# Editing a nanobody against a DUF2946 protein

A tryptophan sits in a loop of the target, a DUF2946 domain-containing protein from Betaproteobacteria, and offers its broad indole ring to the nanobody examined here. Nearby helices, strands and loops complete the site. All structures and binding effects described below are computed, and none has been measured.

Target sequence: MDEIVARSLAKWPNVPAVYGWLALDRRGNWLIKGERIGNSALREFIARNYEADAHGRWYFQNGPQRVYVRLAYTPLVVHYAGEALFDHCERRFLPRGAFQDDEGSVLLVGEPAVALLDDRDLARYAELAAHPLHVIPRAEVAKRFGFVADPEPNP

Starting nanobody: QVQLVESGGGLVQPGGSLRLSCVDSRSISIISQGNWYRQAPGKERELVAALFLFGSTRYADSVKGRFTISRDNAKNTVYLQMRDLKPEDTAVYYCNLRNVDTDEPSPWGQGTQVTVSS

Here is the predicted structure of the unmutated complex.
């Protein structure tokens, strides 16, 4: 079979999207039905295929299968490695702004989306950034930054 | 390079059962998508069944309820369990696999012949 036909046959039209299986916690861990994924190849596969739709819903794209992610908070979670920040998909994160929510969490603005600083790195952040942050109520964060924490089948 | 082998075909009477296997000789990994196709003489190759992650499966209407696709990641194998076989299921069956390590579909194998006749 030629490559054009093979690519066409490999795409099932209207593969139903999956909800309620995949989640992202506040420390950047991928969870399947509440349990951390132990297999590193699967975690890496999810991480490199993680993106958002035009409505701010984040999903893992497995070929024709779209798997929506329930977010504990933000679409990205970042941590320090030395003085550099990396997101939960192991990509370098370059912050261009920062906020604090009313629960004491640090939110970093960058590409491709707003990120939550891993709570274990709050002390490190305070050492590196010595001035007060503007406070945003937690309830306003999703709307302010344009994401949906809990995508549902009938958006 | 990649060695994908379909097996388990044969001659069977209507109402019979067969289990097809699709083995990819690449490194053992989690199968992210497995597909079965079939092609009858003079017809176009058609998708018969697919499996994805998280329990998702799809079937062509003509085989729904009779065929079941499954996987065994430890053996890098996808199966097609065919029950209540009918003459119109006669075809060469082909598979392809994609796993989480390579993110590339396997090349086509030679297929396995299923013949349903009385």
């Amino acid at each position: 079979m030629d490559e054009i036909v093979a690519r066409s046959l490999a795409k099932w039209p209207n593969v139903p999207a999956v909800y309620g299986w995949l989640a992202l916690d506040r420390r950047g861990n991928w969870l399947i039905k509440g349990e951390r994924i132990g297999n590193s190849a699967l975690r890496e596969f999810i991480a490199r295929n993680y993106e958002a739709d035009a409505h701010g819903r984040w999903y893992f794209q497995n070929g024709p299968q779209r798997v929506y992610v329930r977010l504990a908070y933000t679409p990205l979670v970042v941590h320090y490695a030395g003085e550099a920040l990396f997101d939960h998909c192991e990509r370098r994160f370059l912050p261009r702004g920062a906020f604090q929510d009313d629960e004491g969490s640090v939110l970093l603005v960058g590409e491709p989306a707003v990120a939550l600083l891993d709570d274990r790195d709050l002390a490190r952040y305070a050492e590196l950034a010595a001035h007060p942050l503007h406070v945003i109520p937690r309830a306003e964060v999703a709307k302010r930054f344009g994401f949906v924490a809990d995508p549902e089948p009938n958006p | 390079q990649v060695q994908l082998v379909e097996s388990g075909g044969g001659l069977v009477q209507p109402g019979g059962s067969l289990r097809l296997s699709c083995v990819d000789s690449r490194s053992i990994s989690i199968i992210s998508q497995g597909n079965w196709y079939r092609q009858a003489p003079g017809k176009e190759r058609e998708l018969v069944a697919a499996l994805f992650l998280f329990g998702s499966t799809r079937y062509a209407d003509s085989v729904k309820g009779r065929f079941t696709i499954s996987r065994d990641n430890a053996k890098n194998t996808v199966y097609l369990q065919m029950r209540d076989l009918k003459p119109e299921d006669t075809a060469v069956y082909y598979c392809n696999l994609r796993n989480v390590d390579t993110d590339e579909p396997s090349p086509w194998g030679q297929g396995t012949q299923v013949t349903v006749s009385s």

Residues are numbered sequentially along each chain, not by an antibody scheme. The tryptophan, target Trp12, initially meets binder Leu47, Ala50 and Arg58. Elsewhere, CDR2 reaches the target's strands, while CDR1 and CDR3 lie along the helix bearing target Phe45. Each design is made from, and compared with, the best so far, called the parent.

1. The first design combines Ser32Gln, Phe54Ile and Val100Leu. Binder Ser32 touches target Phe45 and makes a backbone hydrogen bond to Asn62. Binder Phe54 nestles among target Val18, Trp21, Ile32, Phe60 and Val67. Binder Val100 rests on target Ala41, Leu42 and Phe45, with a backbone hydrogen bond to Arg48. The calculation strongly disfavors the combination. No reliable binding arrangement emerges, and the loss cannot be assigned to one edit.

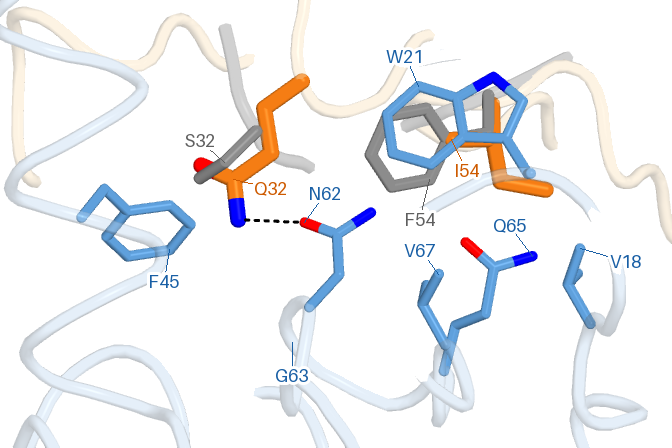
Phe54Ile and Ser32Gln near target Trp21, Phe45 and Asn62, with old side chains gray, new ones orange and target residues blue. Each close-up shows one of several predicted models, with close polar atoms joined by dashes; a bond that most other predictions lack is treated as absent in the text.

2. Ala50Phe enlarges a CDR2 residue whose methyl group touches target Trp12. The result is a large predicted loss. The model cannot place the nanobody with confidence, perhaps because a phenyl ring takes up space that the indole needs.

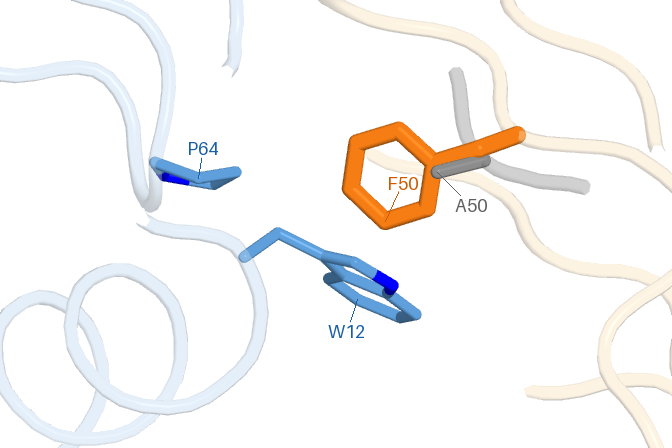
Ala50Phe beside target Trp12 and Pro64.

3. Phe54Leu, Arg98Leu and Asp103Asn come together. Binder Phe54 occupies the hydrophobic patch around target Trp21 and Phe60. In CDR3, Arg98 grazes target Asn62 and Gly63, and Asp103 lies against target Phe45. This design is far less likely to bind, by the model. Its contacts are uncertain, and although loss of the aromatic ring is a plausible cause, two charges disappear as well.

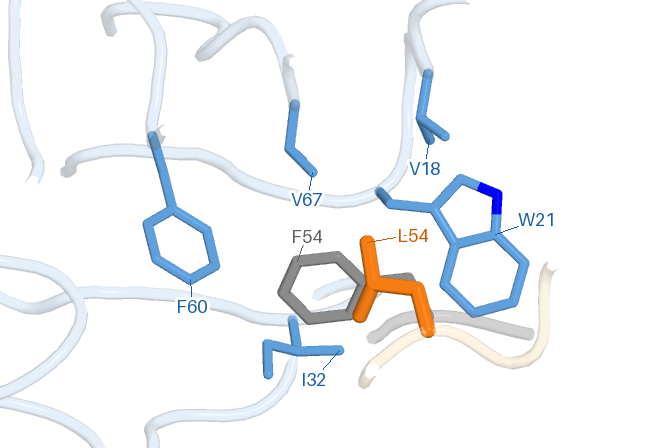
Phe54Leu among target Val18, Trp21, Ile32, Phe60 and Val67.

4. Ala50Gln replaces the methyl group against target Trp12 with a longer, polar side chain. The edit is expected to reduce affinity sharply. No dependable complex is found. Since glutamine and phenylalanine differ in chemistry but both outsize alanine, crowding is the simplest inference.

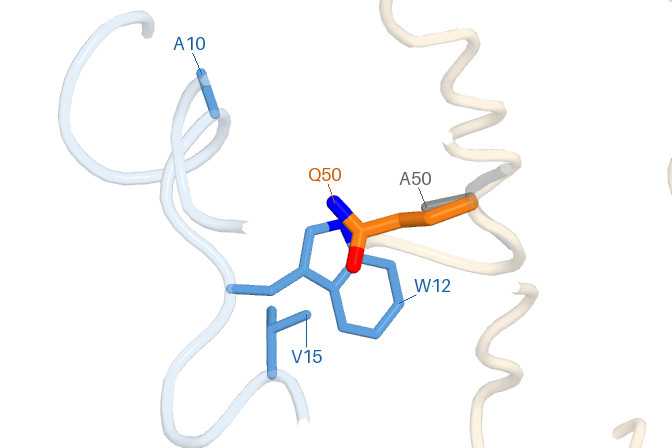
Ala50Gln, overlaid on the parent's pose, near target Ala10, Trp12 and Val15.

5. Arg58Asn shortens a CDR2 residue that lies against target Trp12 and Pro16 and hydrogen-bonds to the backbone of Asn14. The modelled interaction gets much weaker. The nanobody has no well-defined placement, possibly because a short polar amide offers the indole too little nonpolar surface.

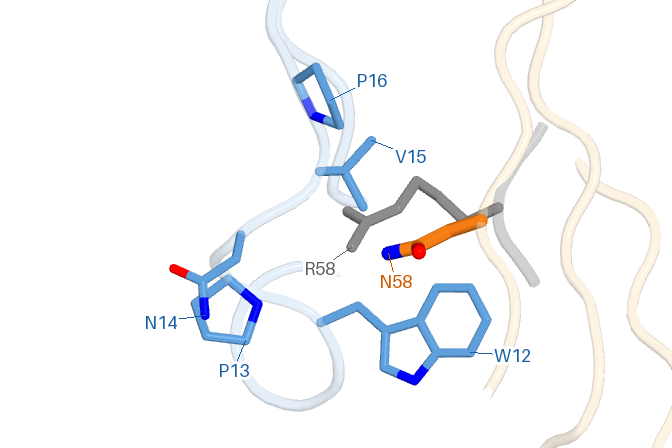
Arg58Asn beside the target loop from Trp12 to Pro16.

6. Gln33Glu puts a negative charge on a CDR1 residue that only brushes target Gly63 and Pro64. The edit is favored by the calculation, and this design becomes the parent. Glu33 settles against target Pro64. Closer packing may help, although the contacts do not explain why an acid is preferred to an amide of similar shape.

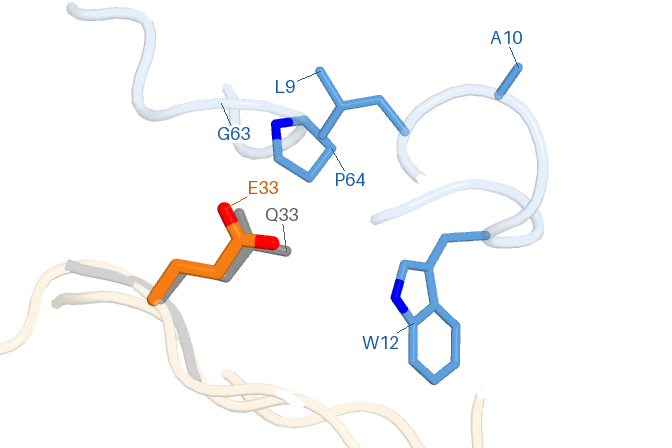
Gln33Glu near target Trp12, Gly63 and Pro64.

7. Phe54Met substitutes a flexible thioether for the ring that touches target Val18, Trp21, Ile32, Phe60 and Val67. A large predicted loss follows. Met54 reaches only target Trp21 and Val67. Binder Leu53 gains contact with target Leu42 but loses its backbone hydrogen bond to Gln65, and the parent's hydrogen bond from binder Arg98 to target Asn62 also disappears. This isolated edit suggests that hydrophobicity alone is insufficient and that a broad, rigid ring spans the patch better.

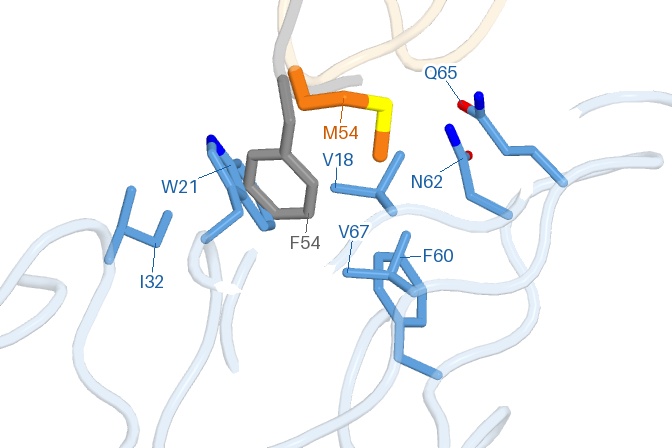
Phe54Met among target Val18, Trp21, Ile32, Phe60 and Val67.

8. Val100Pro alters the CDR3 residue that covers target Ala41, Leu42 and Phe45 and bonds through its backbone to Arg48. The modelled interaction gets weaker. Pro100 keeps only the Phe45 contact and the Arg48 bond. Binder Asp103 comes to rest on target Phe45, while binder Arg98 loses its bond to target Asn62. Proline probably covers the helix less well and may also constrain the loop.

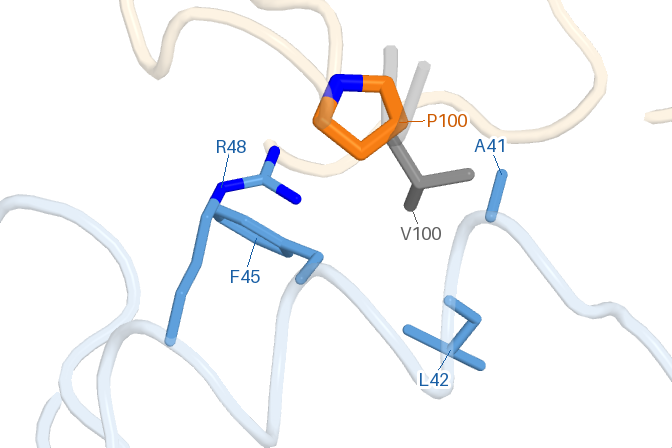
Val100Pro beside target Ala41, Leu42, Phe45 and Arg48.

9. This design carries Ser32His, Leu53Val and Phe54Leu. Binder Ser32 meets target Phe45 and Asn62, and binder Phe54 fills the hydrophobic patch. Binder Leu53 touches target Phe60 and Asn62, with its backbone bonded to Gln65. The set is expected to reduce affinity greatly. No trustworthy geometry results, so the cause is unresolved, though shrinking two adjacent hydrophobic residues could leave the patch underfilled.

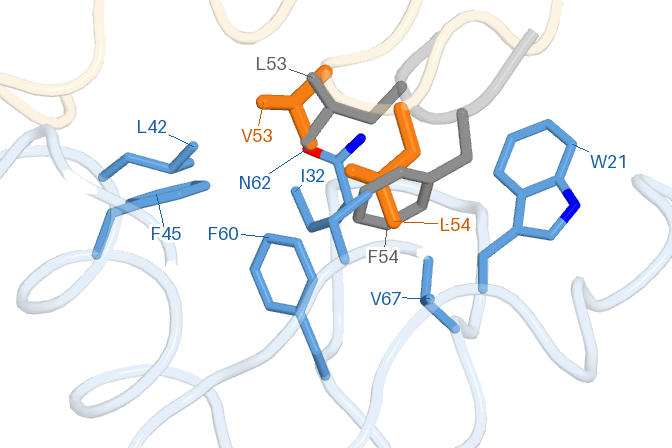
Phe54Leu and Leu53Val near target Trp21, Phe60, Asn62 and Val67.

10. Gly55Glu, Arg58Val and Asp103Ser are made together. In the parent, Gly55 has no persistent partner, Arg58 lies on target Trp12 and Pro16, and Asp103 forms a salt bridge with target Arg48. The outcome is a predicted gain, and all three edits pass into the new parent. Binder Glu55 now leans on target Trp21, and binder Val58 retains contact with target Trp12. Binder Ser103 makes no lasting contact, and binder Ser56 loses its hydrogen bond to target Gln65. The new packing may outweigh the lost polar interactions, but no single edit can take the credit.

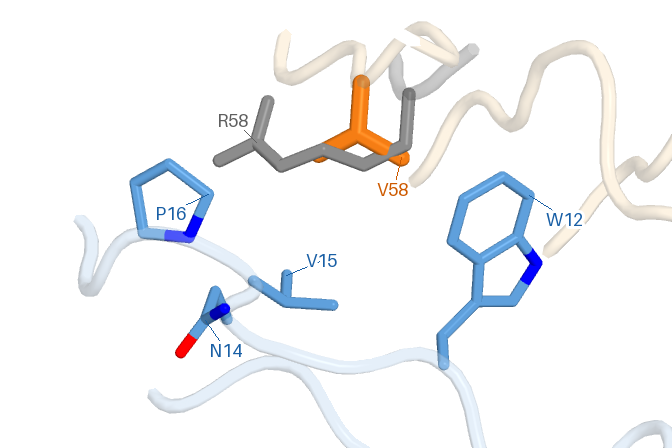
Arg58Val beside target Trp12, Asn14, Val15 and Pro16.

11. Pro107Arg adds a positive charge at a CDR3 position with no persistent target contact. Predicted binding is essentially unchanged, and the parent is retained. Arginine finds no stable partner either, which probably explains the indifference.

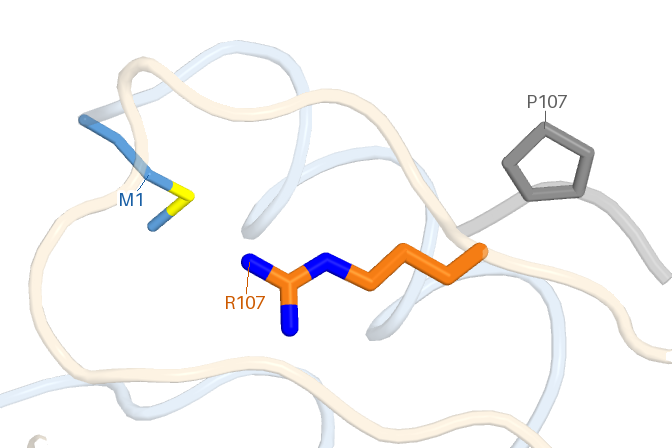
Pro107Arg shown with target Met1.

12. Asn35Asp, Phe54Asp and Asn96Arg each introduce a charge. Binder Asn35 hydrogen-bonds to target Trp12, binder Phe54 touches target Trp21, Ile32, Phe60 and Val67, and binder Asn96 grazes target Leu9. The design is heavily disfavored by the calculation. Asp35 only skims target Trp12, and Arg96 has no steady partner. Asp54 touches target Val18 and Trp21 and bonds to Gln65, leaving the strand residues Ile32, Phe60 and Val67. Binder Leu53 replaces Glu55 against target Trp21 and loses its bond to target Gln65, while binder Ser56 regains one. A carboxylate likely suits this nonpolar patch poorly, though the other edits may contribute.

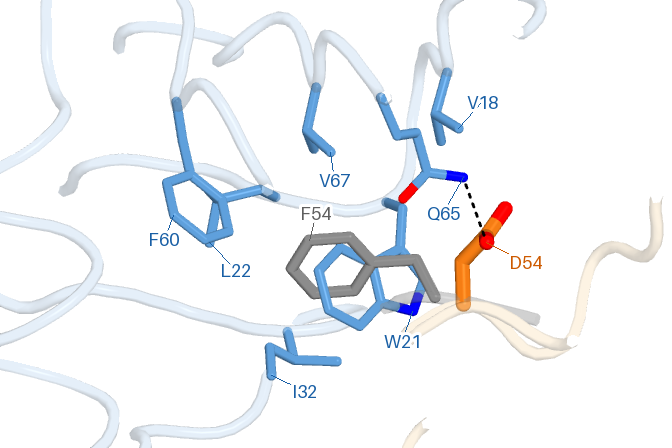
Phe54Asp among target Val18, Trp21, Phe60, Gln65 and Val67.

13. Pro107Leu puts a larger hydrophobic side chain in place of a proline that makes no lasting target contact. The calculation shows no clear preference, so the parent stays. Leucine also remains unengaged, suggesting that this position lies outside the interface.

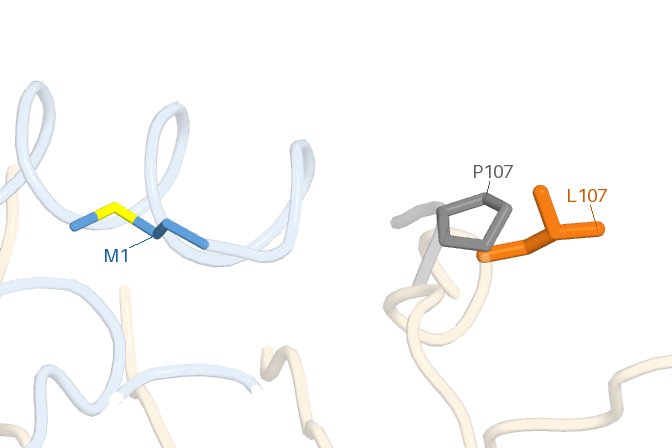
Pro107Leu shown with target Met1.

14. Glu33Thr accompanies two reversions, Glu55Gly and Val58Arg. In the parent, Glu33 now only brushes target Trp12 and Pro64, Glu55 rests on target Trp21, and Val58 touches target Trp12. By the model, this design is much less likely to bind. It yields no convincing complex. The reversions may undo some of the earlier gain, but their effect cannot be separated from that of threonine.

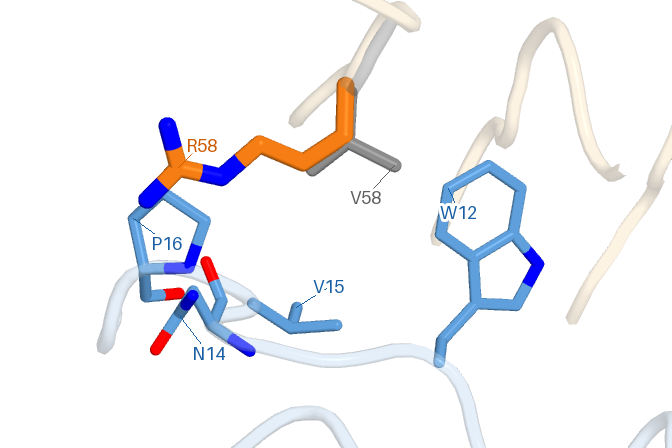
Val58Arg, overlaid on the parent's pose, beside target Trp12, Asn14 and Pro16.

15. Ser56Tyr, Val100Phe and Pro105Leu all add bulk. In the parent, Ser56 grazes target Val18 and Gln65, Val100 sits on target Ala41, Leu42 and Phe45, and Pro105 has no stable partner. The predicted loss is large. Binder Tyr56 lies against target Val18, Phe100 keeps valine's contacts, and Leu105 skims target Ile4 and Ser8. Binder Ser32 gains a hydrogen bond to target Asn62, but binder Ile30 leaves target Asn39 and Leu42, and binder Phe54 leaves target Phe60. The added bulk may lever existing contacts apart.

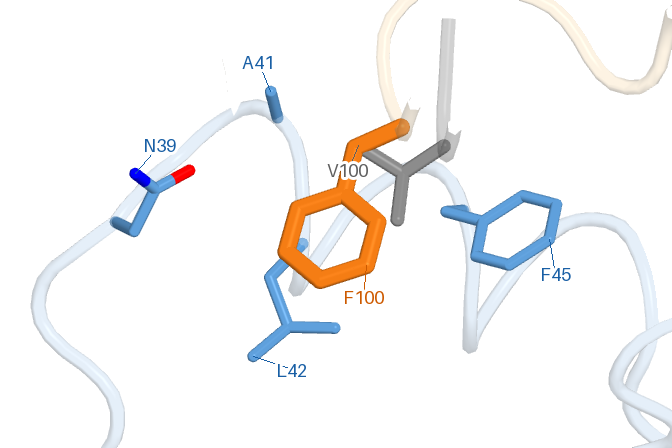
Val100Phe beside target Asn39, Ala41, Leu42 and Phe45.

Design 10 is the best overall. Its accumulated edits, Gln33Glu, Gly55Glu, Arg58Val and Asp103Ser, are together expected to enhance affinity over the start, and its interface is modelled with confidence.

Final nanobody: QVQLVESGGGLVQPGGSLRLSCVDSRSISIISEGNWYRQAPGKERELVAALFLFESTVYADSVKGRFTISRDNAKNTVYLQMRDLKPEDTAVYYCNLRNVDTSEPSPWGQGTQVTVSS

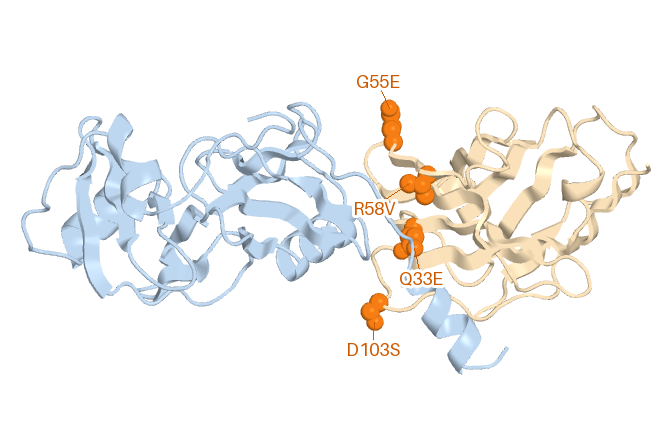
The final complex, with the target pale blue, the binder pale orange and side chains that differ from the start as orange spheres.

The predictions favor a binder with phenylalanine at position 54, spanning target Trp21, Ile32, Phe60 and Val67, alongside binder Phe52 and Leu53. Around target Trp12, they favor a small Ala50, a hydrogen-bonding Asn35 and nonpolar surface at binder positions 47 and 58. Along the helix bearing target Phe45, the preferred design keeps binder Ile30, a small Ser32 and a compact, branched Val100. Glutamate at binder position 33 is favored by itself, whereas Glu55, Val58 and Ser103 are supported only as a set. The calculations argue against enlarging position 50, removing the ring at 54, placing asparagine at 58 or proline at 100, and adding bulk at several interface positions at once.